# A nanobody against a bacterial lipoyl-binding domain

The starting design is a nanobody that sits on a bacterial lipoyl-binding domain-containing protein, using all three CDR loops and part of its framework.

Target sequence: MPSLGETVDEGKVVKWLKKVGDEIKEGDILCEVETDKTAAEIPSTVNGKLTEIIAQEGDTIPVGGKIATVE

Starting nanobody: QVQLVESGGGVVQAGGSLRLSCAASGSLYSIIEMAWYRQAPGNVRRLVAAISSSGTTINYEDSVRGRFTISRDNAENTVSLQMNSLKPEDTAIYYCNVLEVSRNDFGLYESWGQGTQVTVSS

This is the structural model for those sequences.
């Protein structure tokens, strides 16, 4: 069983596809992130309005780190 | 948290094939990346293959490229590893790994399976 901390997965925000103020539907792709393994897309799991971008383009998102707020 | 259940491990002769499967259940989050790692006796755990949620980005460790194929079934939240042309050096415990994003604040979370043994005999 792997121990905590031997592999730490982080995402770097490459590009935002939405901006603050946009209406968001579940499944919309919010941003693209790059991990040490793949390039992945972050979908919204909720409907709402994008009210805040916390992780900007170029930012690293640690485990548990918040990316944005949809209200 | 997501629960990961690996299956498909076992003992096989060199040159043979195995298919590993990992089912993700109880997910409250969106899974954006799935991967297989392996750990041979006395060695550190190393990435074998990874696949993005869309399936468009796939990465393989050099020693398995052309022999192993990672695939994902989004409807079943299952990742599989087809392992062909197996060699004794492929003997290891294989671990399933997923990266999730949470609802509303989109935090990144990582989960690991318990591992499944693959043994390749000469």
């Amino acid at each position: 069983m792997p121990s905590l901390g031997e592999t730490v997965d982080e995402g770097k925000v490459v590009k935002w596809l939405k901006k603050v103020g946009d209406e968001i539907k579940e499944g919309d792709i919010l941003c693209e992130v790059e991990t040490d393994k793949t390039a992945a897309e972050i979908p919204s799991t909720v409907n709402g309005k994008l009210t805040e971008i916390i992780a900007q383009e170029g930012d690293t998102i640690p485990v548990g780190g918040k990316i944005a707020t949809v209200e | 948290q997501v629960q990961l259940v690996e299956s498909g491990g076992g003992v096989v002769q060199a040159g043979g094939s195995l298919r590993l499967s990992c089912a993700a259940s109880g997910s409250l989050y969106s899974i954006i990346e799935m991967a297989w790692y392996r750990q041979a006796p006395g060695n550190v755990r190393r990435l074998v293959a990874a696949i993005s949620s869309s399936g468009t980005t796939i990465n393989y460790e050099d020693s398995v490229r052309g022999r192993f194929t990672i695939s994902r079934d989004n409807a079943e939240n299952t990742v599989s590893l087809q392992m062909n042309s197996l060699k004794p050096e492929d003997t290891a415990i294989y671990y399933c790994n997923v990266l999730e994003v949470s609802r509303n604040d989109f935090g990144l979370y990582e989960s690991w399976g318990q591992g499944t043994q693959v043994t390749v005999s000469s």

Numbering runs sequentially along each chain and follows no antibody scheme. All structures and binding effects described here are computed, not measured.

The target's Lys37 lies against the nanobody's Tyr37, Leu47 and Ala50 and forms a salt bridge with Glu33 of CDR1. CDR2 follows the target from Lys37 to Ala39, while CDR3 rests Phe106 on a largely hydrophobic patch and runs past the target's Gly64. Each design below is built on the best so far, the current lead.

## CDR2 and the surrounding loops

The first edit is T57S in CDR2, where Thr57 packs against the target's Thr38 and Ala39 and hydrogen-bonds to the Ala39 backbone. Engineered into the starting design, it is predicted to tighten binding, and this design becomes the current lead. Ser57 keeps those contacts, and the nanobody's Phe106 gains one with the target's Ile42. Perhaps the hydroxyl does the useful work, and shedding the methyl eases the fit.

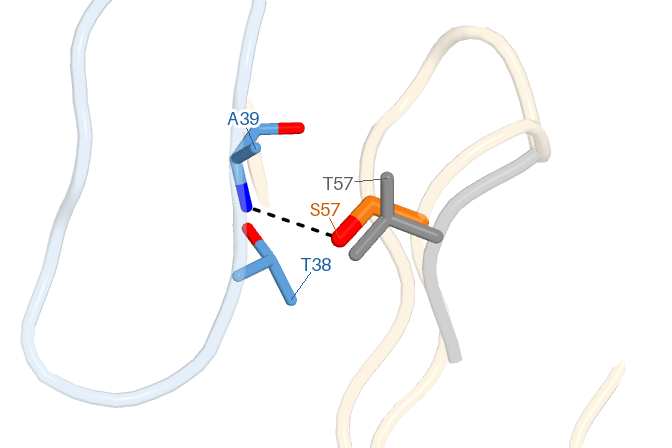
T57S beside the target's Thr38 and Ala39, with the old side chain gray, the new one orange and target residues blue. The close-ups each come from a single predicted structure, whose polar contacts are dashed; the text counts only contacts that most of the models share.

The next design combines S52T, L108Y and Y109H. Ser52 in CDR2 touches the target's Ala40; in CDR3, Leu108 lies on its Ile61 and Tyr109 on its Gly64. Predicted affinity following these edits turns out much lower. Thr52 shifts to the target's Thr38, Tyr108 trades Ile61 for Val63, and His109 finds no steady partner. Hydrogen bonds to the target's Lys37 and the Thr38 backbone also disappear, suggesting a wider disturbance that cannot be assigned to one edit.

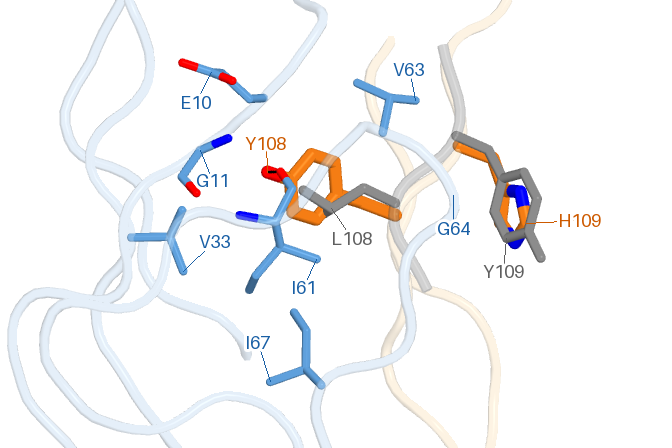
L108Y and Y109H near the target's Ile61, Val63 and Gly64.

S52N alone replaces that same serine against the target's Ala40. Here's what it does in the model: it keeps affinity about the same, and the current lead stands. Asn52 hydrogen-bonds to the target's Ala39 backbone, but the nanobody's Asn59 loses its bond to the Lys37 backbone, so gain and loss may cancel.

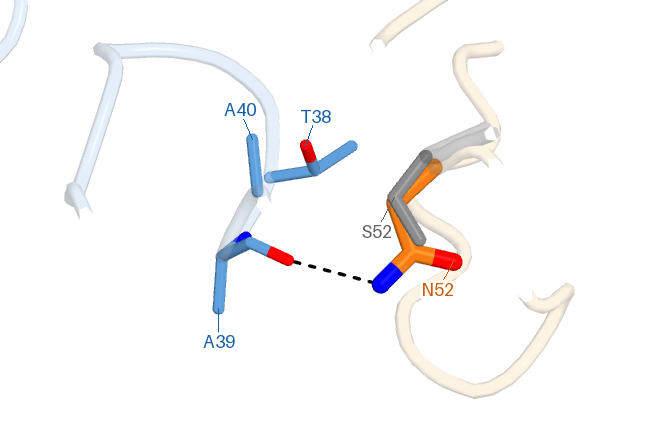
S52N beside the target's Thr38, Ala39 and Ala40.

I32W, I51Y, V101T and N104Q span all three loops. The nanobody's Ile32 and Val101 both cover the target's Ile42, and Ile32 also meets Ala40. Ile51 grazes the target's Thr38, and Asn104 hydrogen-bonds to its Val70. Engineered into the current lead, these edits are predicted to loosen binding sharply. Trp32 extends to the target's Val33 and Thr35, but Thr101 only brushes Ile42 and Gln104 lets go of Val70. A bulky ring and a new hydroxyl may suit this hydrophobic spot poorly, though neither is tested alone.

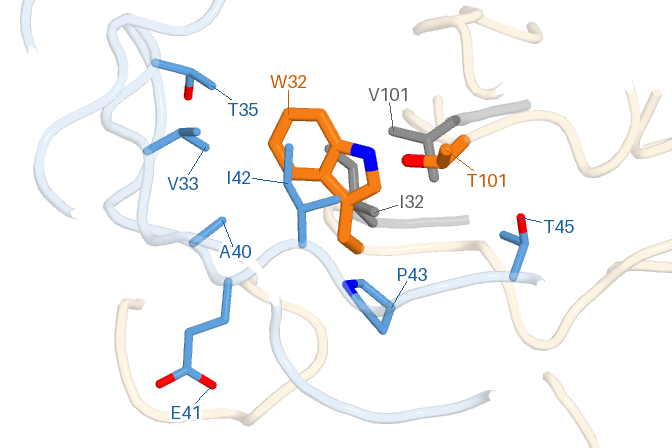
I32W and V101T around the target's Val33, Thr35, Ala40 and Ile42.

I51T, S57G and N59D all fall in CDR2. Ile51 is barely in contact, whereas Ser57 and Asn59 hydrogen-bond to the target's backbone at Ala39 and Lys37. Computed affinity following these edits turns out lower. Both bonds vanish, which makes chemical sense: glycine has no hydroxyl, and aspartate cannot donate a hydrogen bond as asparagine can. Those losses are a plausible cause.

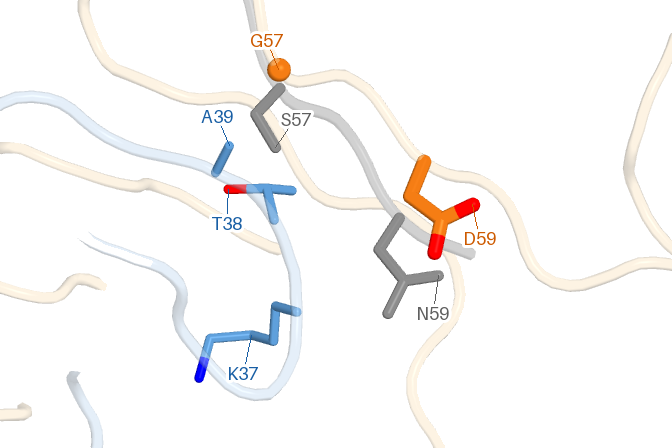
S57G and N59D along the target's Lys37, Thr38 and Ala39.

## The Gly64 and Lys37 loops of the target

G107T adds a side chain in CDR3, where Gly107 just grazes the target's Gly65. Here's what it does to this binder: it leaves predicted affinity essentially unchanged, and it is set aside. Thr107 packs on the target's Gly64, but neighbouring Phe106 loses packing on the target's Ile42 and Ile67, possibly offsetting the gain.

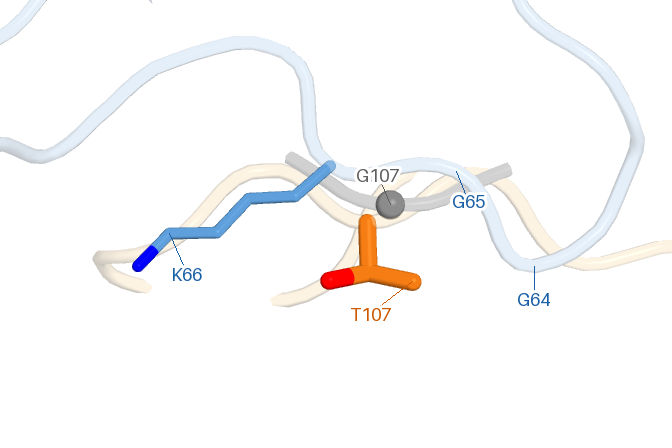
G107T next to the target's Gly64, Gly65 and Lys66.

N59K replaces the CDR2 asparagine bonded to the target's Lys37 backbone. Engineered into the current lead, it is expected to preserve binding, and the lead stays as it is. Lys59 lies along the target's Lys37 and bonds to the Asp36 backbone instead. Asparagine and lysine can both donate a hydrogen bond, unlike the aspartate tried earlier, which may be what this position needs.

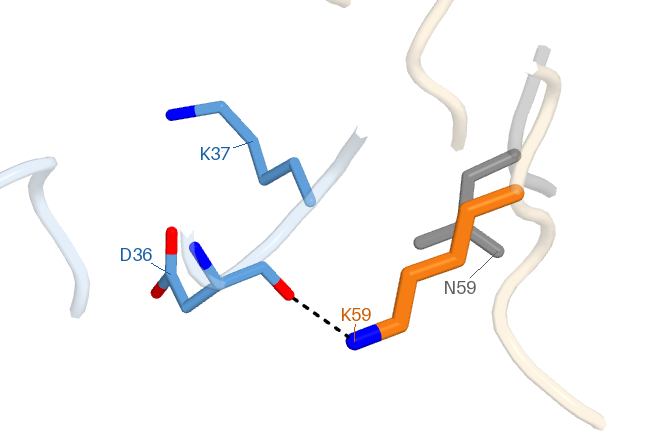
N59K beside the target's Asp36 and Lys37.

E33Y and A35Y in CDR1 come with G107A and L108Y in CDR3. Glu33 pairs with the target's Lys37 and hydrogen-bonds to its Thr35 and Thr38, while Ala35 sits at the edge of that lysine. Gly107 and Leu108 border the target's Gly64 loop. Predicted affinity following these edits turns out far lower. The model cannot place the nanobody reliably, so there are no new contacts to read. Removing the counter-charge and crowding the lysine with rings is a reasonable suspect, but the CDR3 edits may contribute.

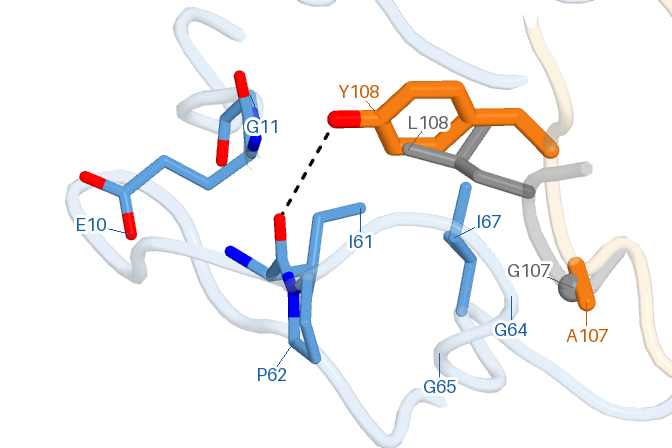
L108Y and G107A near the target's Ile61, Pro62, Gly64 and Gly65.

## CDR3 and the target's Leu30 patch

Next come Y29S, S52N, S102G and F106L. Tyr29 and Ser102 have no steady partners, Ser52 touches the target's Ala40, and Phe106 covers its Leu30, Ile42, Ser44, Ile67, Ala68 and Val70. Here's what the set does: it raises predicted affinity, and all four edits enter the current lead.

Leu106 stays on the patch, adds the target's Val46 and pairs backbone to backbone with Ile67. The backbones of the nanobody's Gly102 and Asp105 now bond to the target's Thr45, and Asn52 bonds to the Ala39 backbone. Since S52N was neutral alone, a better-seated CDR3 is a plausible explanation, though no single edit can be credited.

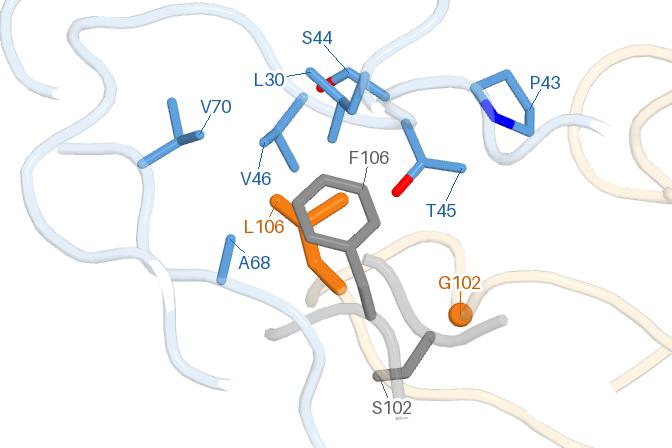
F106L and S102G among the target's Leu30, Thr45, Val46, Ala68 and Val70.

E100R, N104Y, L106F and E110Y all alter CDR3. Glu100 has no stable contact, Asn104 brushes the target's Val46, Leu106 occupies the patch, and Glu110 touches the target's Val63 near the like-charged Asp9. Engineered into the current lead, they are predicted to loosen binding. Tyr110 removes that repulsion and hydrogen-bonds to the target's Lys37 and Val8 backbone, yet Phe106 misses Val46 and the bonds to Thr45 are gone. The seating of the loop seems to outweigh the added contacts.

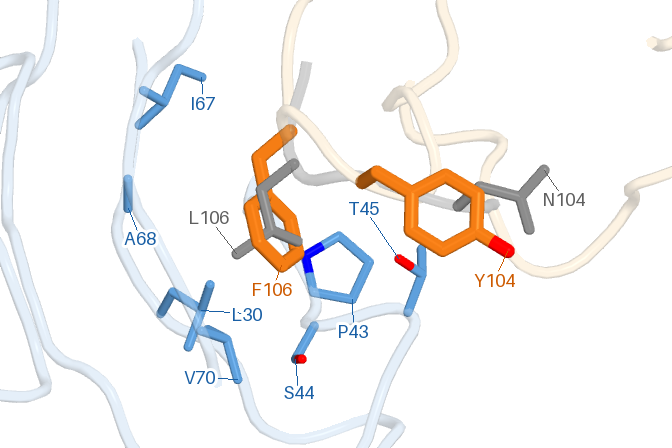
L106F and N104Y near the target's Leu30, Thr45, Ala68 and Val70.

S29A, G102A, R103K and L106V are modest changes. The nanobody's Ser29 grazes the target's Glu26 and Pro43, Gly102 bonds to its Thr45, Arg103 brushes Thr45 and Val46, and Leu106 fills the patch. Modelled affinity following these edits turns out lower. Ala102 keeps its bond, but Val106 no longer packs on the target's Ser44, Val46 or Val70. Valine may simply be too short, although the other edits could share responsibility.

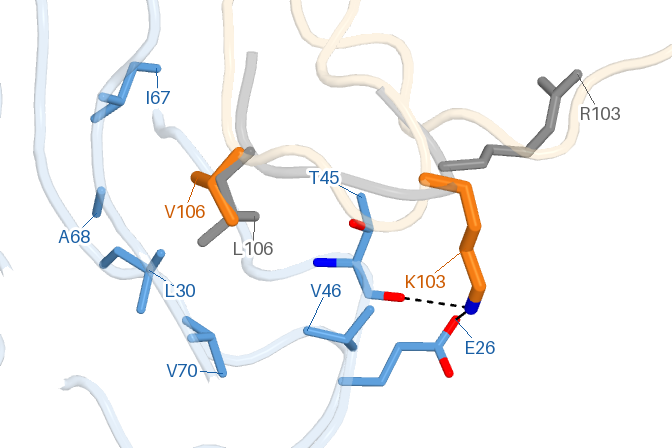
L106V and R103K with the target's Glu26, Leu30, Thr45 and Ala68.

L99F enlarges a CDR3 residue that only skims the target's Thr35 and Val63. Here's what it does to this binder: it lowers expected affinity. Phe99 packs on the target's Asp9 and Thr35, and the contacts do not clearly explain the decline. Covering a carboxylate with a nonpolar ring may cost it favourable hydration.

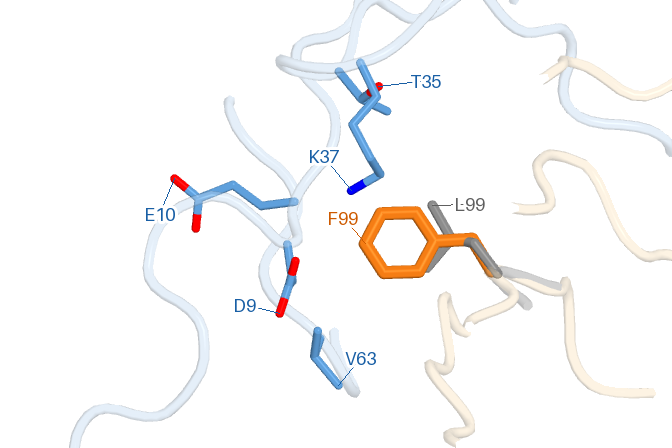
L99F near the target's Asp9, Thr35 and Val63.

G102R replaces the CDR3 glycine whose backbone bonds to the target's Thr45. Engineered into the current lead, it is predicted to weaken binding. That bond survives, but the nanobody's Asp105 loses its own bond to Thr45, and Val101 leaves the target's Pro43. Because this edit stands alone, it supports the idea that glycine's flexibility helps the loop settle.

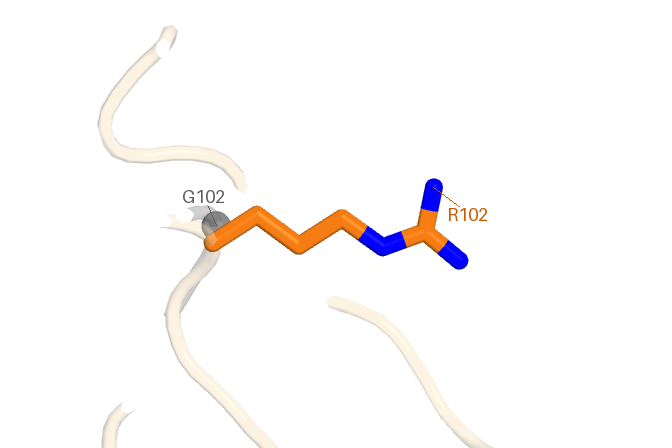
G102R, with no target residue close enough to be drawn.

## CDR loops at the interface margins

L28T and S30G in CDR1 accompany G107T in CDR3. Leu28 makes no lasting contact, Ser30 grazes the target's Thr45, and Gly107 skims its Gly65 to Ile67 stretch. Predicted affinity following these edits turns out higher, and all three join the current lead. Thr107 packs on the target's Gly64 and Gly65, and the nanobody's Ser29 gains a hydrogen bond to the target's Glu26. G107T was neutral on an earlier lead, so the benefit may come from a repositioned CDR1 or depend on the remodelled CDR3.

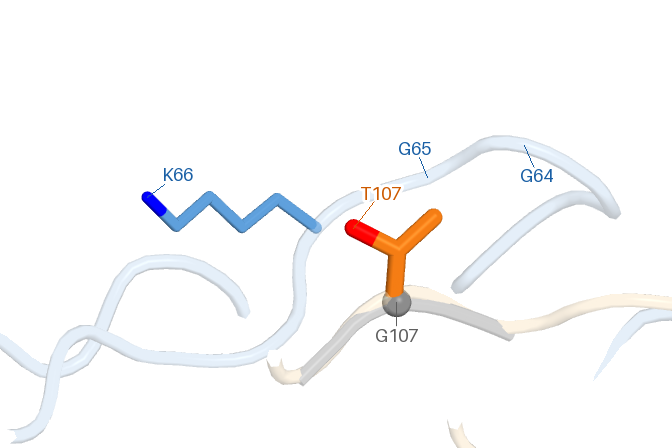
G107T against the target's Gly64, Gly65 and Lys66.

E100H, G102S, N104Y and L106G return to CDR3. Glu100 and Asn104 lack steady partners, Gly102 bonds to the target's Thr45, and Leu106 lies on the patch. Here's what they do: they lower computed affinity greatly. Gly106 retains the backbone bond to the target's Ile67 but has no side chain to pack, and the bonds to Thr45 disappear. Uncovering the patch and unseating the loop probably both matter.

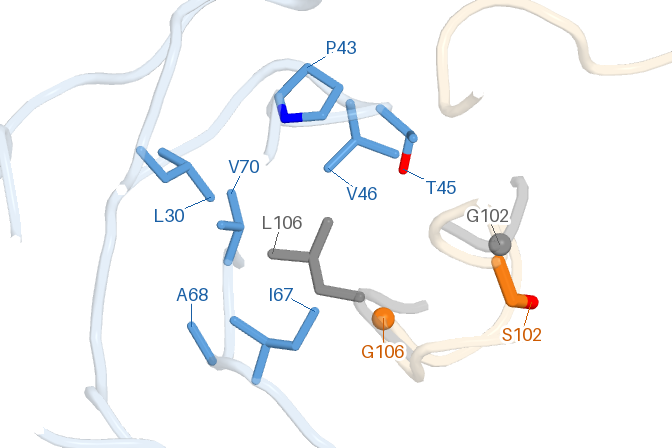
L106G and G102S near the target's Leu30, Thr45, Val46 and Ile67.

T56S trims a CDR2 threonine with no consistent target contact. Engineered into the current lead, it is predicted to preserve binding and is not kept. Ser56 also stays clear of the target, so the methyl probably matters little here.

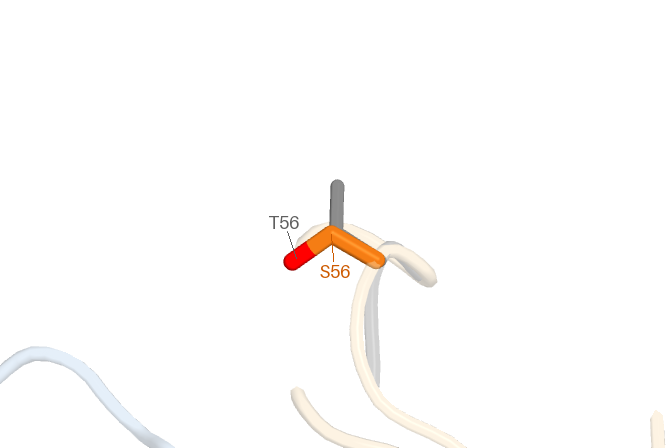
T56S, with no target residue near enough to be shown.

E100Y, T107I and L108F make CDR3 more hydrophobic. Glu100 is out of contact, Thr107 rests on the target's Gly64 and Gly65, and Leu108 packs on its Ile61. Expected affinity following these edits turns out about the same, so the current lead stands. Ile107 reaches the target's Lys66 and Phe108 adds Glu10 and Pro62, but the nanobody's Ile32 slips off Ala40 and Pro43, perhaps cancelling any benefit.

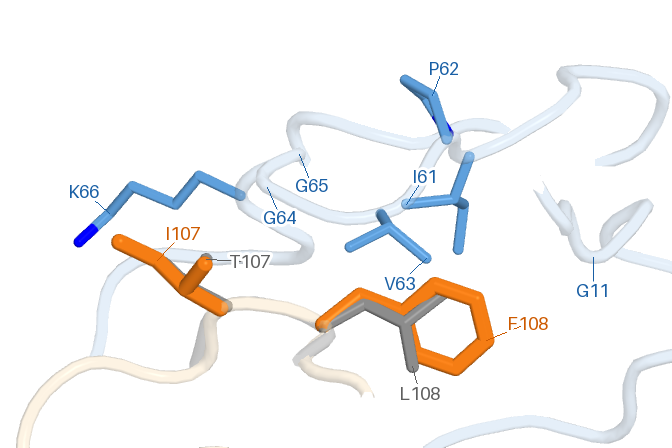
L108F and T107I beside the target's Ile61, Pro62, Gly64 and Lys66.

G30E in CDR1 is combined with L106I and L108F. Gly30 barely meets the target's Pro43 and Thr45, Leu106 covers the patch, and Leu108 touches the target's Ile61. Here's what these edits do: they lower predicted affinity steeply. Ile106 misses the target's Leu30, Val46 and Val70, and CDR1 loses contacts with Glu26 and Ile42. Phe108 appeared in a neutral design, so suspicion falls on isoleucine's branching near the backbone and on the new charge near the target's Glu26.

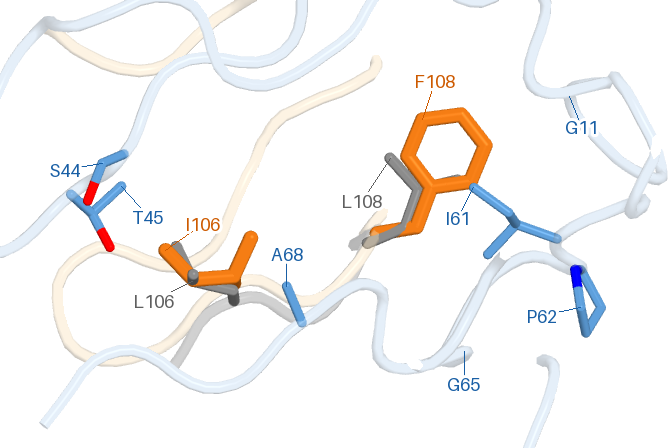
L106I and L108F with the target's Ser44, Ile61, Pro62 and Ala68.

## What this target wants from a binder

The best design overall carries L28T, Y29S, S30G, S52N, T57S, S102G, F106L and G107T. It is predicted to bind far better than the start, with a confidently modelled interface.

Final nanobody: QVQLVESGGGVVQAGGSLRLSCAASGSTSGIIEMAWYRQAPGNVRRLVAAINSSGTSINYEDSVRGRFTISRDNAENTVSLQMNSLKPEDTAIYYCNVLEVGRNDLTLYESWGQGTQVTVSS

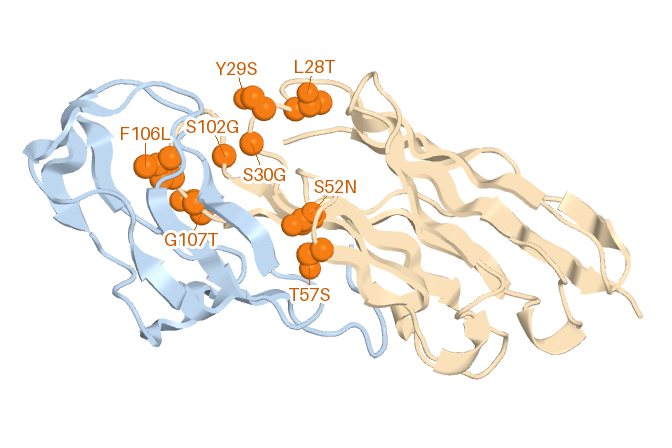
The whole final complex, with the target pale blue, the nanobody pale orange and side chains that differ from the start as orange spheres.

Around the target's Lys37, the predictions favor keeping the nanobody's acidic Glu33, small Ala35 and hydrogen-bonding Tyr37. In CDR2 they favor serine at 57 and a hydrogen-bond donor, asparagine or lysine, at 59. The nanobody's Ile32 and Val101 supply aliphatic cover for the target's Ile42, while Ser29 and Arg103 give the target's Glu26 a hydrogen bond and a salt bridge.

In CDR3 they favor glycine at 102, beside the target's Thr45, and leucine at 106 to span the Leu30 patch, though position 106 was never varied alone. Backbone bonds from the nanobody's Leu106 and Leu108 hold the target's Gly64 to Ile67 stretch, and positions 107 and 108 appear to tolerate some added bulk.

The predictions argue against phenylalanine at 99 and arginine at 102. Less certainly, because these edits came in groups, they also disfavor large rings at 32, 33 and 35, tyrosine at 108, aspartate at 59, and shorter or beta-branched residues at 106. Throughout, they reward a well-seated loop more than a larger side chain that merely touches more of the target.